User: The target is the WH1 domain of serine/threonine-protein phosphatase 4 regulatory subunit 3 from Tetraodon nigroviridis: MTDTRRRVKVYTLNEDRQWDDRGTGHVSSGYVERFKGTSLLVRAESDGSLLLESKINPNTAYQKQQDTLIVWSEAENYDLALSFQEKAGCDEIWEKICQV

The starting antibody Fv is: VH: QVQLVQSGAEVKKPGASVKVSCKGSGYTFTNYGMHWVRQAPGQRLEWIGEIDPRSGKTYYNQKFKGRVTLTVDISASTAYMELSSLRSEDTAVYYCARPRTELYYSADLEVWGQGTLVTVSS VL: DVVMTQSPLSLPVTPGEPASISCRSSQSLLNLPLNYGLNWYLQKPGQSPQLLIYGASNRASGVPDRFSGSGSGTDFTLKISRVEAEDVGVYYCMQYYQFPLTFGQGTKVEIK

Predicted starting complex, target first:
């Protein structure tokens, strides 16, 4: 696994408003039939498990911060962050989000 | 334009209650948390609590828990702060404030009401 | 509660010269992956607080670039590269790393 452009850490905000590191994986975007929409997927480096499967929602206020972070509210009181190893990877996913 | 407009000044006696209103306009009221902060004369700012208008979930500074109640009226885009069992040391300007973003994490309070002076005197 | 300590508490300045305000927290405000939960506010006489800096180093909308924030962990600094007359007032740091949200004592900046 040497594709550093797609390499991210997934963070979730806990009830104490602290960010929990959920693991490192590789992000992709693609259509997911059960969501009937373009979605973000993150596969864990460690075991290939799915760390994130999230439909890109045009009504969600996604934010790009610090050139390498994408942050949004996935559900009521539940924020998510993708921390990219490389700016170029963040920009690519950001463009996919903006296209929806 | 995004704006928070608060109710007018209040004069109260010790032991009474006060309810301050804060009407938001120019934005989707339910998408942002609402915070309350006070400032006694010559003192630092002091956080009272937060309400999430969408869920009704509240967070209180433990200093005020039991005396403060935060509520919203979504249909009126208005938040309320009620403080009971007033004491002279509760004399302060009370502010409502909204974060810069919709993120649940965020408490970078960007939009502030004009403030409501509450005077408690015997 | 996280205690926020500002210094100096009073800062007389000459217009055109730099100014620097320190804020220290009783514990680290680091909350990776995002910025520190540290803001700077200016309260001008008779006005509501105005957000200047969020996340330790990001200028809020409409804030002039003469204002900058820096720092990490427990030590944070607000700098004004060239003080103007309109910059007078009380500056507060605030943490939102954990509840309750807490403010520093304030630093009164005034023209000498």
């Amino acid at each position: 696994m040497t594709d550093t452009r797609r390499r991210v850490k997934v963070y979730t905000l806990n009830e104490d408003r602290q960010w929990d590191d959920r693991g490192t994986g590789h992000v992709s975007s693609g259509y997911v039939e059960r969501f009937k929409g373009t979605s973000l997927l993150v596969r864990a480096e460690s075991d290939g498990s799915l760390l994130l499967e999230s439909k890109i929602n045009p009504n969600t206020a996604y934010q790009k911060q610090q050139d390498t972070l994408i942050v949004w509210s996935e559900a009521e009181n539940y924020d998510l962050a993708l921390s990219f190893q490389e700016k170029a990877g963040c920009d690519e996913i950001w463009e996919k989000i903006c296209q929806v | 334009q995004v704006q928070l407009v608060q109710s007018g000044a209040e004069v109260k006696k010790p032991g009474a209650s006060v309810k301050v209103s804060c009407k938001g306009s120019g934005y989707t009221f339910t998408n942002y948390g609402m915070h309350w902060v006070r400032q006694a004369p010559g003192q630092r700012l002091e956080w009272i609590g937060e309400i999430d208008p969408r869920s009704g979930k509240t967070y209180y500074n433990q200093k005020f828990k039991g005396r403060v109640t935060l509520t919203v009226d979504i249909s009126a885009s208005t938040a309320y702060m009620e403080l009971s069992s007033l004491r002279s040391e509760d004399t302060a300007v009370y502010y409502c404030a909204r974060p810069r973003t919709e993120l649940y994490y965020s408490a970078d309070l960007e939009v502030w009401g004009q403030g409501t002076l509450v005077t408690v005197s015997s | 509660d996280v205690v926020m300590t500002q210094s100096p508490l009073s800062l007389p300045v000459t217009p055109g010269e730099p100014a620097s305000i320190s804020c220290r927290s009783s514990q680290s405000l680091l909350n990776l992956p995002l910025n520190y939960g540290l803001n700077w506010y200016l309260q001008k006489p008779g006005q509501s607080p105005q957000l200047l800096i969020y996340g330790a180093s990001n200028r809020a909308s409409g804030v002039p670039d003469r204002f900058s924030g820096s720092g990490s962990g427990t030590d944070f600094t607000l700098k004004i590269s060239r003080v103007e007359a309109e910059d007078v007032g009380v500056y507060y740091c605030m943490q939102y790393y954990q509840f309750p949200l807490t403010f520093g004592q304030g630093t009164k900046v005034e023209i000498k």

Where is the site?

Expert: Mostly on the target's strands. Numbering each chain sequentially, heavy CDR3 reaches target L13, W19, V71 and D79, heavy CDR2 faces target E76, and the light chain covers target Y11 and R17 to W19. All structures and binding effects here, however plausible, are computed rather than measured.

User: What does heavy L to H at position 103 do?

Expert: Predicted affinity falls sharply, so the start remains the parent. Leucine rests against target Q63, V71, W72 and D79, a partly hydrophobic patch that probably suits a polar ring poorly. The variant cannot be placed reliably, so its contacts are unknown.

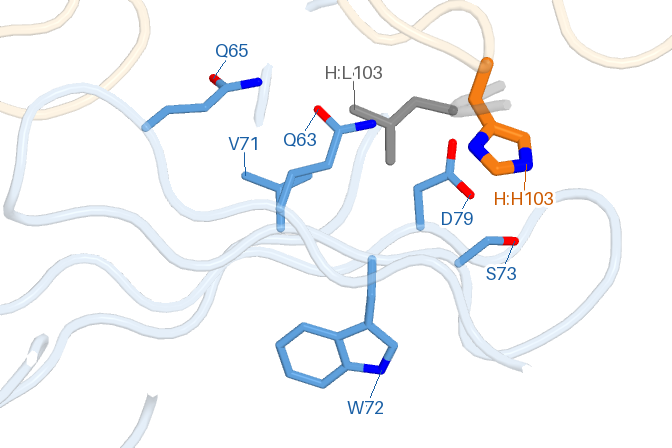
Heavy L to H at position 103 near target V71 and W72, with the old side chain gray, the new orange and target residues blue. Dashes in these pictures mark polar contacts in a single prediction; some don't hold up in repeat predictions, and the text doesn't count them.

User: And light N to V at position 31, P to W at 33 and F to W at 99?

Expert: Predicted affinity is about level, and the parent stays. Light V31 loses hydrogen bonds to the backbone of target R17 and W19, while light W33 spreads over target R7 to K9 and S83 to Q85 in a shifted pose. Light 99 still meets target R17. Gains and losses may cancel.

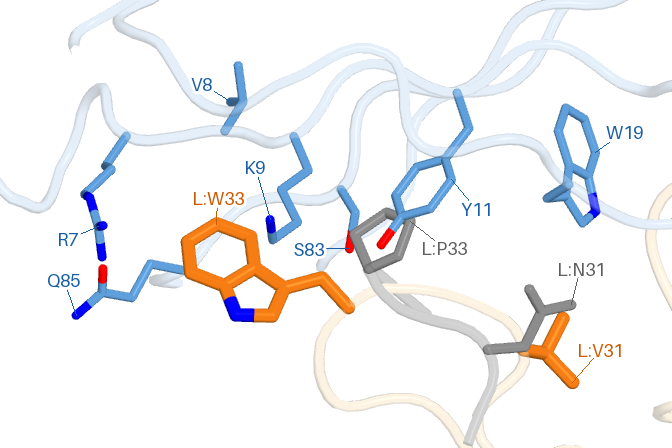
Light P to W at position 33 and N to V at 31 near target Y11, W19 and S83, with the old binder overlaid on the new pose.

User: What about heavy D to K at position 52 with Y to M at 105?

Expert: This variant comes out ahead in the prediction and becomes the parent. Lysine removes a negative charge beside target E76, plausibly relieving repulsion. Methionine keeps contact with target L13 and W19 and adds a backbone hydrogen bond to R17. Either substitution could be responsible.

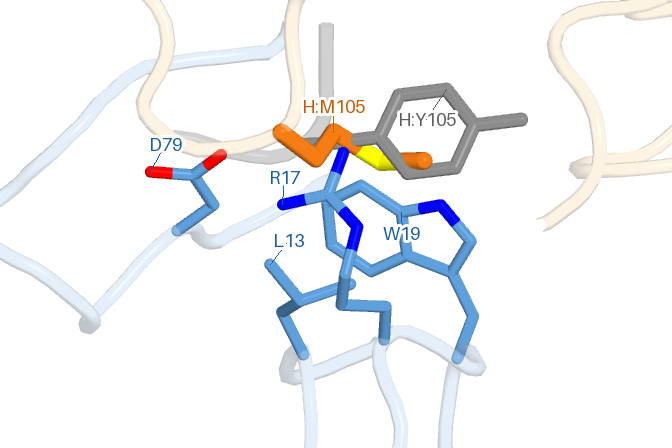
Heavy Y to M at position 105, beside target L13, R17 and W19.

User: Heavy Y to S at position 104, with light N to V at 31 and L to G at 34?

Expert: The modelled interface improves, and all three carry forward. Tyrosine lies against target E76 and N77, whereas serine adds hydrogen bonds to D79 and the N77 backbone. Both light positions only graze the target, before and after. No single substitution can take the credit.

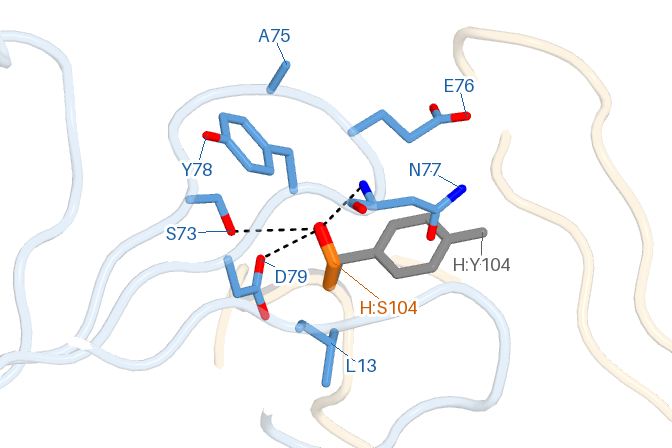
Heavy Y to S at position 104, with target E76, N77 and D79.

User: Heavy K to H at position 52, S to K at 55 and S to V at 104?

Expert: Predicted affinity falls slightly, so the parent stands. Heavy K55 forms a salt bridge with target E76, but histidine gives up packing there, and valine lacks the hydroxyl that bonds to target N77 and D79. Those losses may outweigh the bridge.

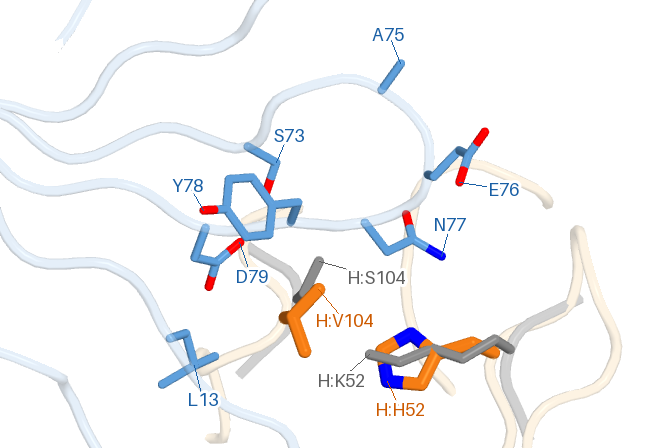
Heavy S to V at position 104 and K to H at 52, near target E76, N77 and D79.

User: How about heavy S to H at position 55, K to Q at 57 and S to N at 104?

Expert: This is expected to be a weaker binder and is dropped. Glutamine bonds to target N77 and asparagine to the A75 backbone, while histidine leans on target E76 and heavy K52 loses its packing there. With hydrogen bonds added, the contacts do not readily explain the decline.

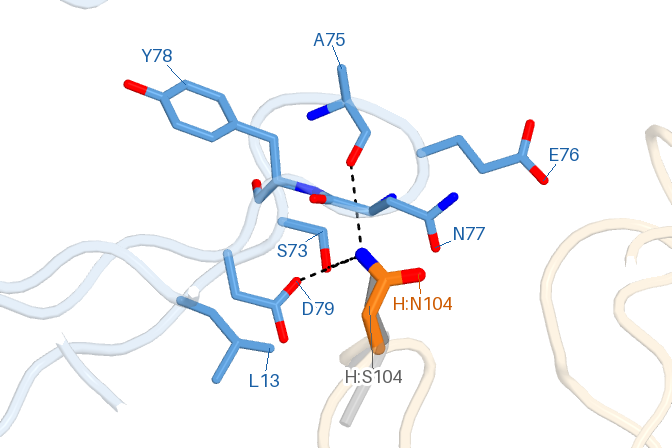
Heavy S to N at position 104, among target S73, A75, N77 and D79.

User: Heavy K to L at position 52 alone?

Expert: The prediction hardly moves, and lysine stays. Leucine contacts target N77 as well as E76, and heavy R54 gains a salt bridge to E76. A positive charge at 52 therefore seems dispensable.

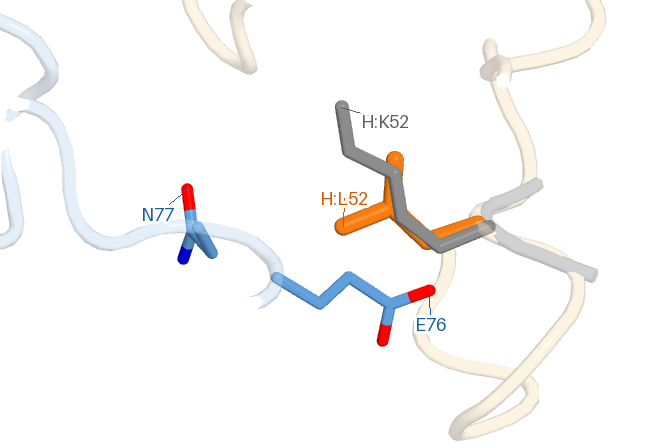
Heavy K to L at position 52, facing target E76 and N77.

User: Heavy R to K at position 54 and E to G at 102, plus light V to I at 31?

Expert: Predicted affinity holds steady, leaving the parent in place. All three positions only brush the target, and glycine loses even that, which may be why they tolerate change.

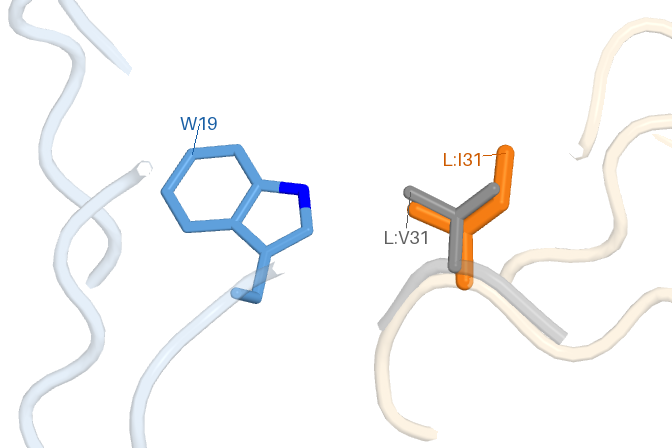
Light V to I at position 31, beside target W19.

User: Heavy S to A at position 104 with light V to L at 31?

Expert: The variant roughly ties in the prediction and is not adopted. Alanine loses serine's side-chain hydrogen bonds but keeps a backbone bond to target D79, suggesting the hydroxyl is not essential. Light 31 still just skims target W19.

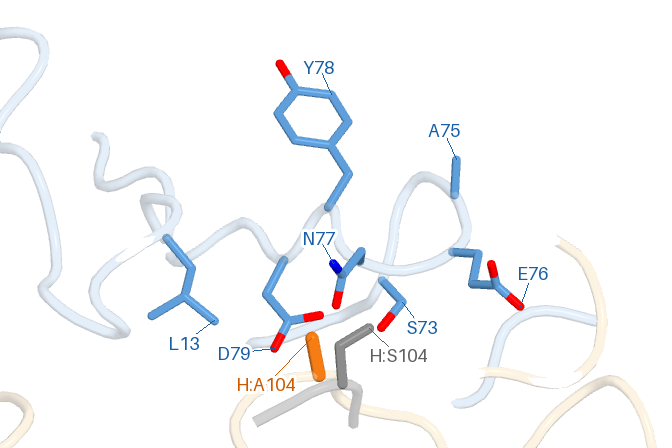
Heavy S to A at position 104, near target N77 and D79.

User: What happens with heavy E to T at position 102 and L to M at 103?

Expert: The modelled interface deteriorates, so neither is kept. Heavy 102 remains peripheral. Methionine retains target V71 and W72 but trades Q63 for D79, and heavy T101 also loses Q63. Branched leucine may fit better, though its effect is not isolated.

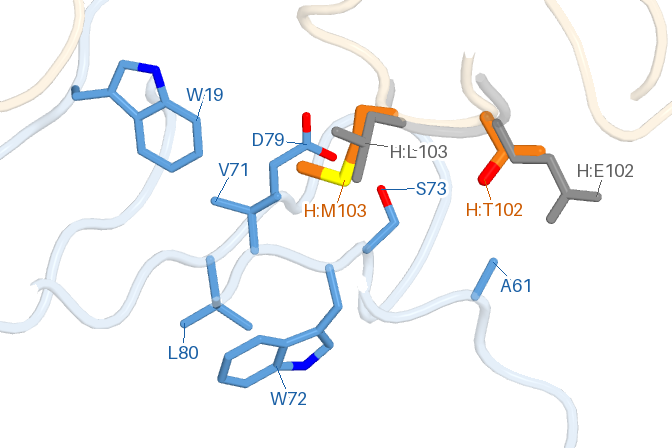
Heavy L to M at position 103 and E to T at 102, with target A61, V71 and W72.

User: Heavy K to Y at position 52 and light L to I at 32?

Expert: The variant comes out far behind in the prediction and is discarded. Tyrosine meets target R17 and N77 instead of E76. Isoleucine keeps target Y11, W19 and L69 but loses A81, and heavy M105 loses target L13. Either the bulky ring or the altered branching could disturb the fit.

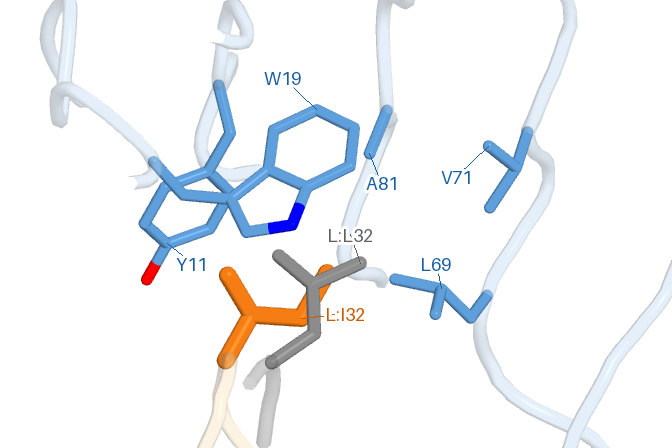
Light L to I at position 32, among target Y11, W19, L69 and A81.

User: Heavy S to Y at position 104 by itself?

Expert: Predicted affinity is essentially unchanged, and serine stays. Tyrosine replaces serine's side-chain hydrogen bonds with packing against target E76, keeping the backbone bond to D79. Serine alone thus seems unlikely to explain the earlier gain.

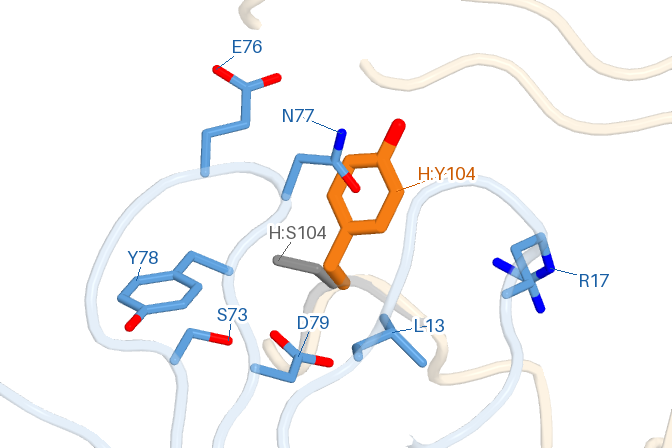
Heavy S to Y at position 104, beside target E76, N77 and D79.

User: Heavy L to M at position 103 with S to N at 104?

Expert: A slightly weaker binder is expected, so the parent continues. Asparagine bonds to the backbone of target A75 and E76, but methionine loses target Q63 and W72, again hinting that this patch prefers leucine.

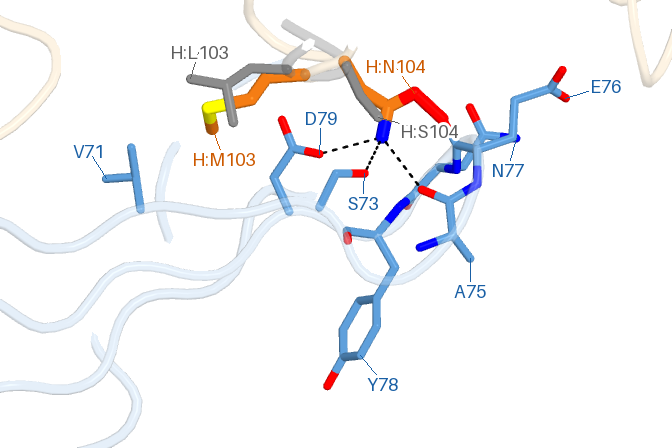
Heavy S to N at position 104 and L to M at 103, near target V71, S73 and D79.

User: And heavy M to F at position 105?

Expert: Predicted affinity rises, making this the parent. Phenylalanine preserves the packing against target L13 and R17 and the backbone bonds to R17 and D79. It also reaches target W19, which methionine no longer engages in the preceding parent. The ring probably fills this hydrophobic surface better.

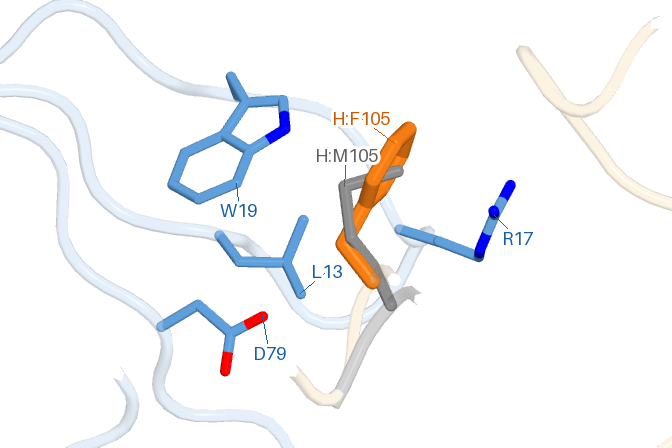
Heavy M to F at position 105, with target L13, R17 and W19.

User: Heavy S to R at position 104 and light G to Q at 34?

Expert: Predicted affinity falls, and neither carries forward. Arginine reaches the backbone of target L13 and N14, but heavy K52 and S55 lose their hold on target E76, and heavy T101 on Q63. Light 34 stays marginal. The long arginine may displace its neighbours.

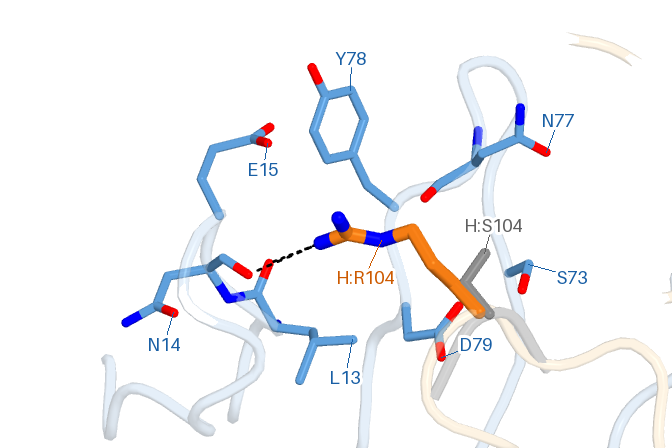
Heavy S to R at position 104, near target L13, N14 and N77.

User: Which design is best overall?

Expert: The one with heavy K52, S104 and F105 and light V31 and G34. Its interface is confidently modelled, and it is expected to be a far stronger binder than the start: VH: QVQLVQSGAEVKKPGASVKVSCKGSGYTFTNYGMHWVRQAPGQRLEWIGEIKPRSGKTYYNQKFKGRVTLTVDISASTAYMELSSLRSEDTAVYYCARPRTELSFSADLEVWGQGTLVTVSS VL: DVVMTQSPLSLPVTPGEPASISCRSSQSLLVLPGNYGLNWYLQKPGQSPQLLIYGASNRASGVPDRFSGSGSGTDFTLKISRVEAEDVGVYYCMQYYQFPLTFGQGTKVEIK

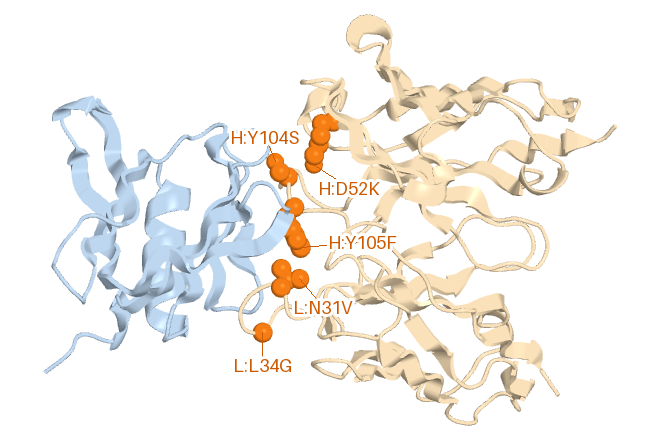
The final complex, target pale blue and binder pale orange, with side chains that differ from the start as orange spheres.

User: What does this target want from a binder?

Expert: The predictions favor hydrophobic anchors: leucine at heavy 103 against target Q63, V71 and W72, phenylalanine over methionine at heavy 105 against target L13 and W19, and probably leucine at light 32 against target Y11, W19, L69 and A81. Backbone hydrogen bonds to target R17 and D79 support them. Near target E76, heavy 52 accepts lysine or leucine, while an acid seems less suitable. Heavy 104 accepts serine, alanine or tyrosine.

They disfavor histidine at heavy 103. Variants with methionine there, with valine, asparagine or arginine at heavy 104, or with heavy Y52 plus light I32 also fall behind, although these substitutions appear only in combinations.